# A Minibinder for a DUF1579 Domain-Containing Protein

A protein surface built from strands and loops poses a mixed chemical problem. Its nonpolar patches need covering, while any charge or backbone group stripped of water needs a new partner. Here a 76-residue minibinder faces that problem on a DUF1579 domain-containing protein from Actinomycetota, whose sequence may represent just one domain. Nothing is measured here: all structures and effects on binding are model predictions.

Target sequence: MATEMTNPALAEVSFLVGDWEMTLARASFLPSKDDVVHGHVEFRPIEEGTLLAMRQGVEPPKPPAATWVIGRDESRDVYTVLYSDSRGVSRVYEMTLSNREWRIWRENLEFSQRFEATVSADHNEIMGRWEKCASDGAWEHDFNIAYTRESPNRAVR

Starting binder: MSDREYVLFFLFMGGFPGPSDPELGRRVFRAVREMDDEEFDEFERGVEELFEAGASPEELEEFLREFVEEFERERA

Each trial makes one or more replacements in the best binder so far, called the reference. The first reference is the starting design, which the model cannot place on the target with confidence.

## The binder's three helices

Trial 1 makes R33N in the binder's second helix, and predicted affinity is essentially unchanged. A long, positive side chain becomes a short, neutral amide. Neither version has a reliable placement, so no contact can be assigned, and the reference stays.

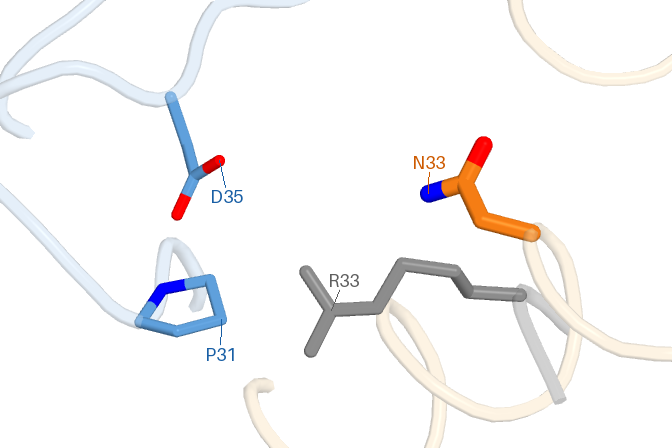
R33N near target Pro31 and Asp35, with the old side chain gray, the new one orange and target residues blue. Only one of the repeated predictions is pictured each time, with dashes for its possible hydrogen bonds; some don't hold up in repeat predictions, and the text doesn't count them.

In trial 2, F10W + G14S, the predicted effect is about neutral. The pair enlarges a ring in the first helix and adds a hydroxyl in the following loop. The binding position remains uncertain, and neither replacement is kept.

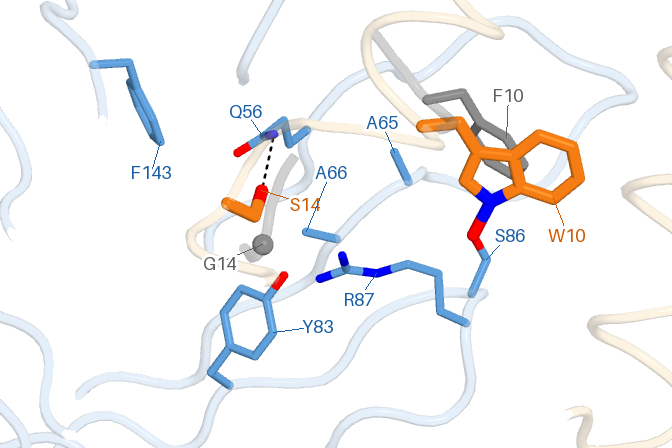
F10W + G14S near target residues including Tyr83, Ser86, Arg87 and Phe143.

Trial 3, E44A + F51L, is predicted to bind worse. The third helix loses both a negative charge and an aromatic ring. With no dependable complex before or after, contacts cannot explain the decline, and the pair is dropped.

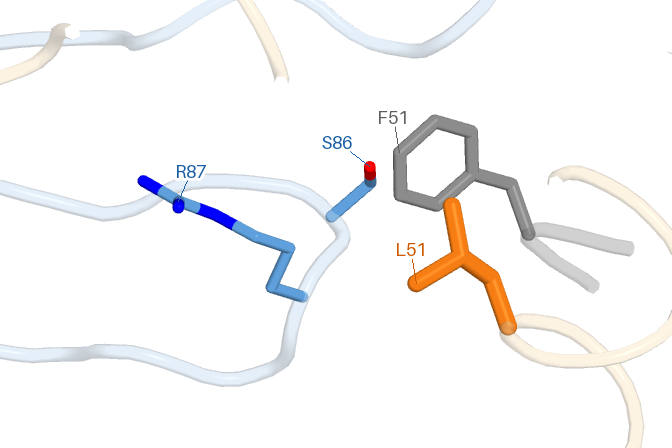
F51L near target Ser86 and Arg87.

With F51H alone, in trial 4, predicted affinity rises. A well-defined complex now appears, in which binder His51 hydrogen-bonds to the backbone of target Ser86 and rests against target Arg87. Histidine keeps a flat ring but adds nitrogens capable of hydrogen bonding, which phenylalanine and leucine lack. That combination plausibly suits this polar target loop. The variant becomes the reference.

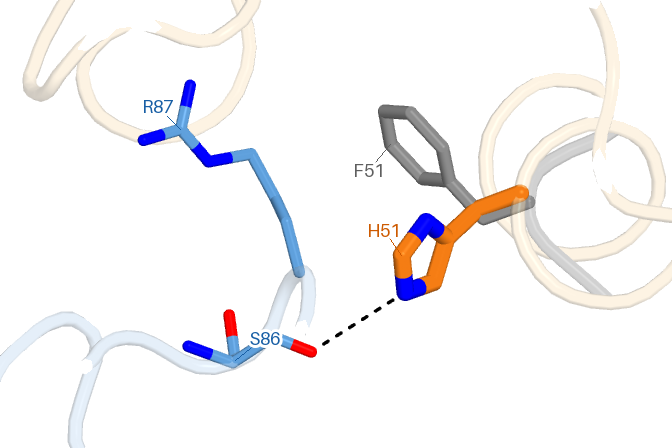
F51H beside target Ser86 and Arg87, with the old binder laid onto the new pose.

## The first helix and its neighbors

Trial 5 introduces M1P + F10V, and the predicted effect is negative. In the reference, the binder's terminal Met1 lies against target Gly39 and Gly57, and its Phe10 against target Arg87. Both replacements shorten a contacting side chain, and the complex becomes uncertain again. Either could be responsible, and neither is kept.

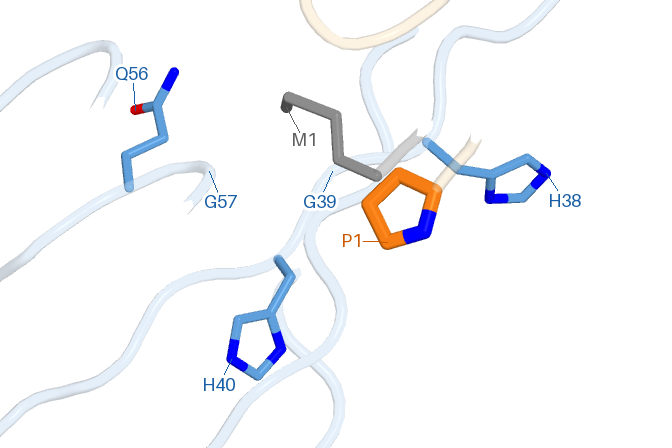
M1P near target His38, Gly39, His40, Gln56 and Gly57.

Predicted affinity falls in trial 6, F16Y. Binder Phe16, in the loop after the first helix, only grazes target Arg87. Tyrosine adds just a hydroxyl, yet the variant has no reliable placement. So light a contact does not explain the result, and the reference stands.

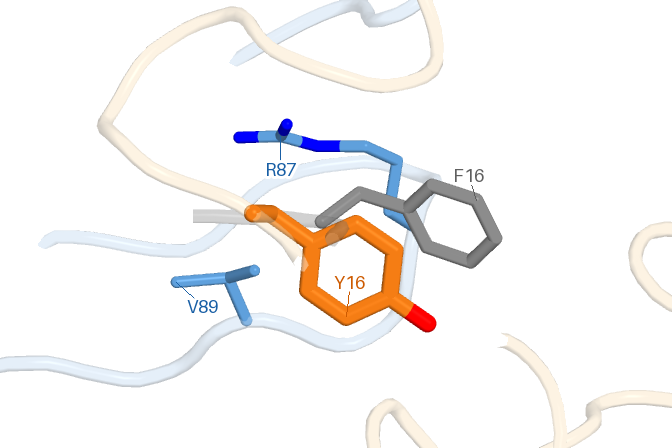
F16Y near target Arg87 and Val89.

Trial 7, E5R, is predicted to bind far worse. Binder Glu5, in the first helix, lies along target Val37 and His38 and hydrogen-bonds to the His38 backbone. A carboxylate can accept a hydrogen bond from a backbone NH, whereas arginine's side chain is a donor, longer and oppositely charged. Losing this match to the target strand may be why no clear binding position survives. Glutamate stays.

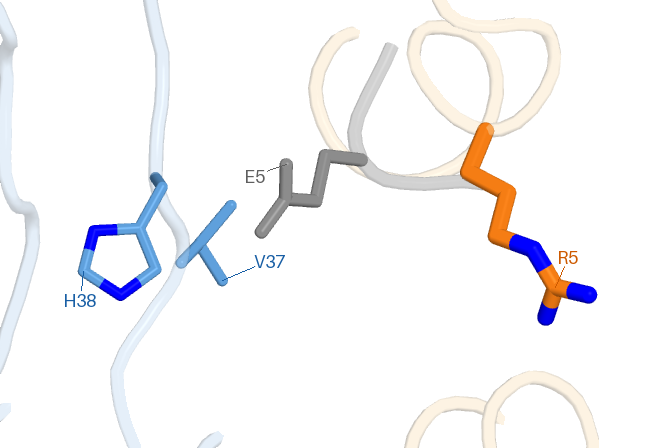
E5R beside target Val37 and His38, with the variant laid onto the earlier design's pose.

For M1Y, in trial 8, predicted affinity is lower, and the model no longer settles on a complex. Target Gly39 and Gly57 have no side chains, so binder Met1 rests directly on backbone. A flexible chain may follow that surface more easily than tyrosine's rigid ring. The reference is unchanged.

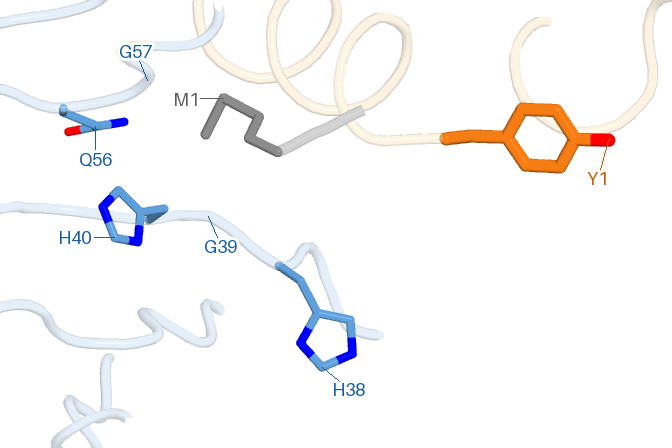
M1Y near target Gly39, Gln56 and Gly57, with the variant laid onto the earlier design's pose.

Trial 9 combines G14Q + P22H, and predicted affinity falls sharply. Binder Gly14 makes a backbone hydrogen bond to target Arg87, while binder Pro22, in the second helix, just brushes target Ser28. The variant cannot be placed reliably and is discarded. Glutamine might crowd the loop, or removing proline might alter the helix, but the pair does not separate these possibilities.

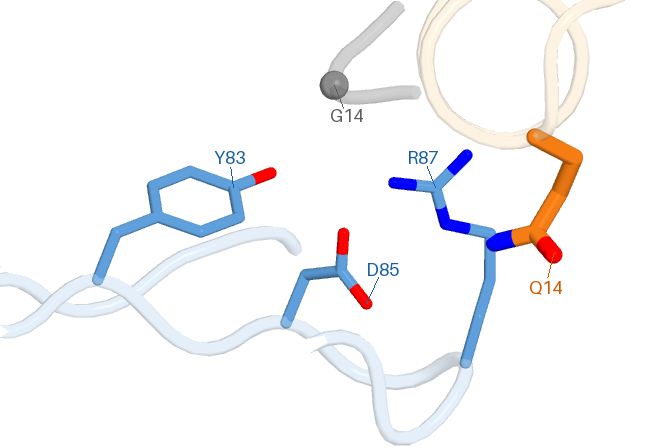
G14Q near target Tyr83, Asp85 and Arg87, with the variant laid onto the earlier design's pose.

M1F, in trial 10, is predicted to bind worse. The binder's contact with target Gly39 and Gly57 again gives way to an uncertain complex. Since phenylalanine has no hydroxyl, tyrosine's polarity is unlikely to be the whole explanation for trial 8. Ring shape is the shared feature, and methionine is retained.

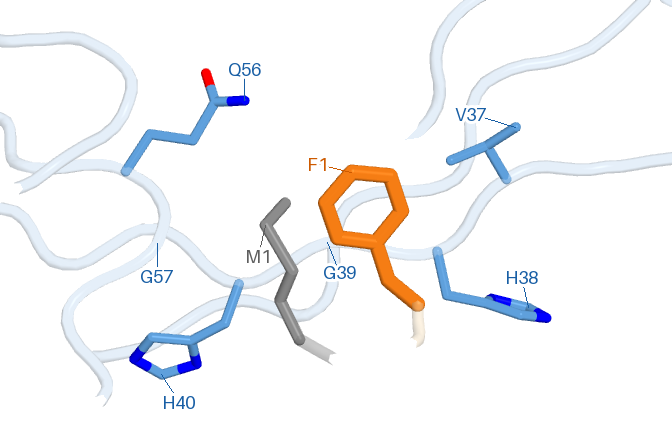
M1F near target Gly39, Gln56 and Gly57, with the variant laid onto the earlier design's pose.

The predicted effect of Y6R, in trial 11, is negative. Binder Tyr6 does two jobs from the first helix, lying against target Lys62 and Ala65 and hydrogen-bonding to the backbone of target Pro63. Arginine can donate a hydrogen bond too, but it lacks the ring and would bring positive charge near the lysine. Either difference could account for the uncertain placement, and the replacement is dropped.

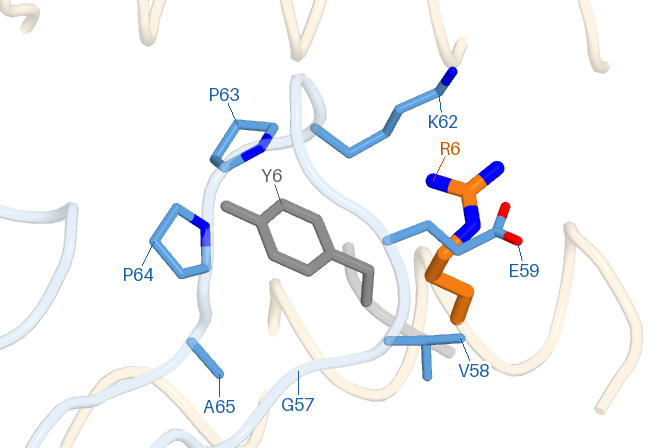
Y6R near target residues including Lys62, Pro63 and Ala65.

Trial 12 tests F10W alone, and predicted affinity is lower. Binder Phe10 lies against target Arg87, whereas the tryptophan version has no well-defined complex. The larger ring may fit poorly there. The neutral result of trial 2 is no contradiction, since it involved a second replacement and a reference with no settled interface to disturb. Phenylalanine stays.

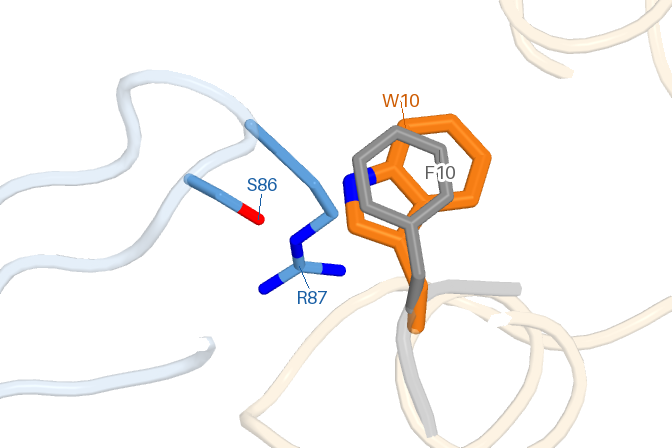
F10W beside target Ser86 and Arg87.

With F10K, in trial 13, predicted affinity also falls, and the placement is again unreliable. Lysine removes the binder's aromatic surface and would set a positive charge beside target Arg87. Together with the valine and tryptophan variants, this suggests a preference for an uncharged ring of moderate size. The reference stands.

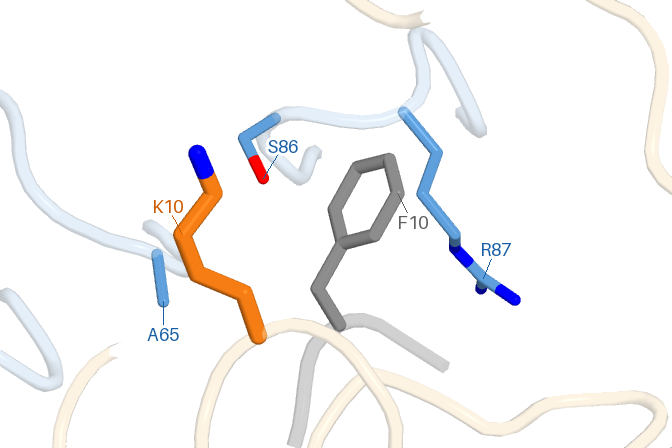
F10K near target Ala65, Ser86 and Arg87.

Trial 14, D3L, is predicted to bind much worse. Binder Asp3, near the start of the first helix, touches target Lys62. Leucine cannot complement that positive charge, and it also gives up aspartate's favorable interaction with the amino end of a helix. Either loss might explain why the complex becomes uncertain. Aspartate is retained.

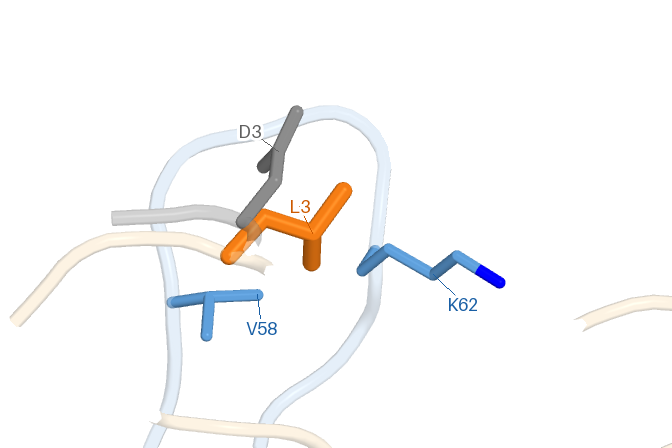
D3L near target Val58 and Lys62.

In trial 15, M1L has a negative predicted effect and leaves no dependable placement. Leucine is nonpolar and close to methionine in size, but it is branched and shorter. With proline and both aromatic replacements also faring poorly, the surface at target Gly39 and Gly57 seems to prefer a slender, flexible chain. Binder Met1 stays.

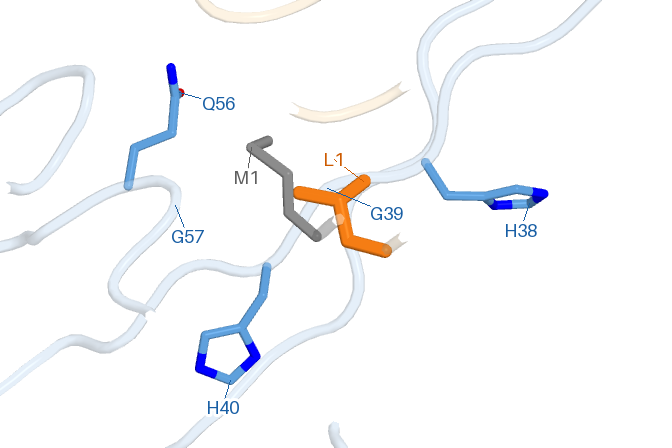
M1L near target His38, Gly39, His40, Gln56 and Gly57.

For Y6I + G25V, in trial 16, predicted affinity is far lower. Isoleucine lacks both the ring that binder Tyr6 sets against target Lys62 and Ala65 and the hydroxyl that can reach the Pro63 backbone. Valine adds bulk in the second helix, where binder Gly25 only skims target Phe29. The variant has no clear binding position and is discarded, although the loss cannot be assigned to one replacement.

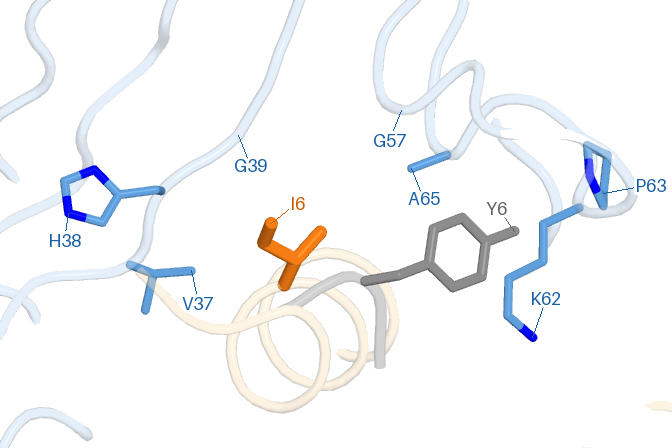
Y6I near target Lys62, Pro63 and Ala65, with the variant laid onto the earlier design's pose.

## Around the target's Phe29 loop

Trial 17 makes R26K in the second helix, and the variant is predicted to bind better. Binder Arg26 hydrogen-bonds to the backbone of target Ser28 and lies against target Phe29, Leu30 and Pro31. Lysine keeps the positive charge and the contacts with Phe29 and Pro31, but loses the others. Its slimmer tip may sit more comfortably on this nonpolar loop, though the contacts alone do not explain the gain. This variant becomes the reference.

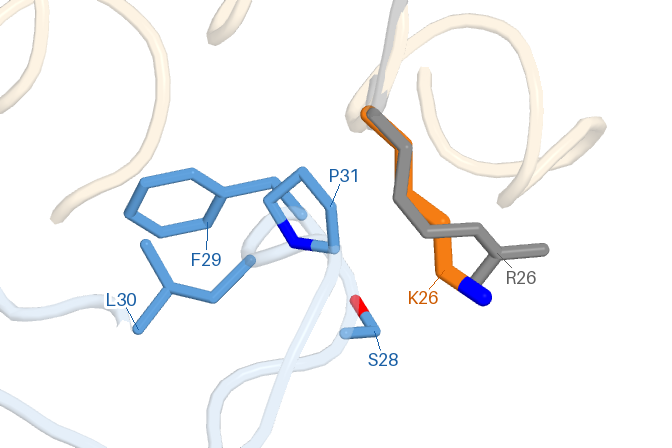
R26K beside target Ser28, Phe29, Leu30 and Pro31.

In trial 18, M13V + F16Y, predicted affinity rises greatly, and both replacements are kept. In the binder's loop, Val13 preserves methionine's contacts with target Leu24 and Phe143 and its backbone hydrogen bond to target Arg87, while also reaching target Phe29. A compact, branched side chain may fit this hydrophobic cluster well. Binder Tyr16, where phenylalanine only grazed Arg87, now lies against target Glu110 and Phe111 and hydrogen-bonds to Glu110.

F16Y alone lowered predicted affinity in trial 6, before Val13 and Lys26 were present. Its value may depend on those surroundings, or valine may supply the gain. Without a trial of M13V alone, neither replacement can take the credit.

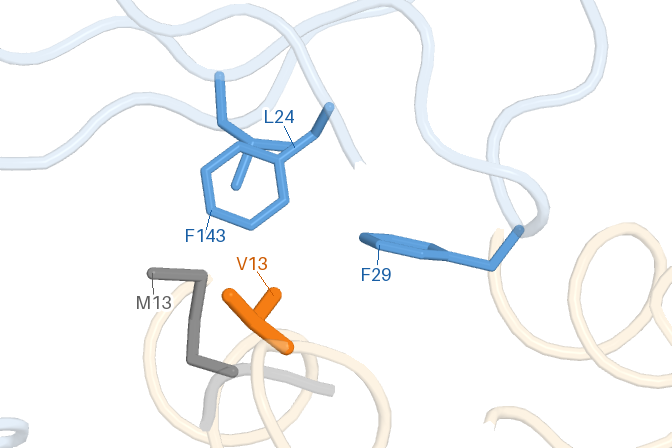
M13V among target Leu24, Phe29 and Phe143.

## What the target asks of a binder

The best design carries M13V + F16Y + R26K + F51H. It has a confidently modelled interface and is predicted to bind far better than the start.

Final binder: MSDREYVLFFLFVGGYPGPSDPELGKRVFRAVREMDDEEFDEFERGVEELHEAGASPEELEEFLREFVEEFERERA

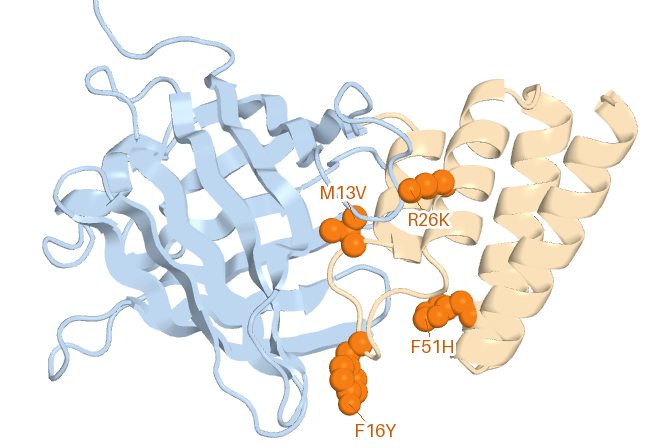
The final complex, with the target pale blue, the binder pale orange and side chains that differ from the start as orange spheres.

Along the binder's first helix and terminus, the predictions favor keeping specific side chains: flexible Met1 over target Gly39 and Gly57, acidic Asp3 in a salt bridge with target Lys62, Glu5 at the target's His38 backbone, Tyr6 reaching its Pro63 backbone, and Phe10 against its Ser86 and Arg87. They disfavor rings or branching at position 1, leucine at 3, positive charge at 5, 6 or 10, and a larger ring at 10.

Elsewhere, they favor a polar ring at binder position 51, whose hydrogen bond goes to the backbone of target Arg87 in the final model, and lysine at 26 against target Phe29 and Pro31. Compact, nonpolar Val13 and hydrogen-bonding Tyr16 are favored as a pair, beside a Gly14 whose backbone now bonds to target Arg91.

The final model also places binder Phe9 on target Met22, and binder Phe12 and Phe29 on the target's own Phe29. Salt bridges join binder Arg33 to target Asp35 and binder Glu44 to target Lys62, though no trial isolates these contacts in a well-defined complex. Overall, the predictions favor closely fitted nonpolar side chains, hydrogen-bond partners for exposed target backbone, and acidic groups near the target's Lys62.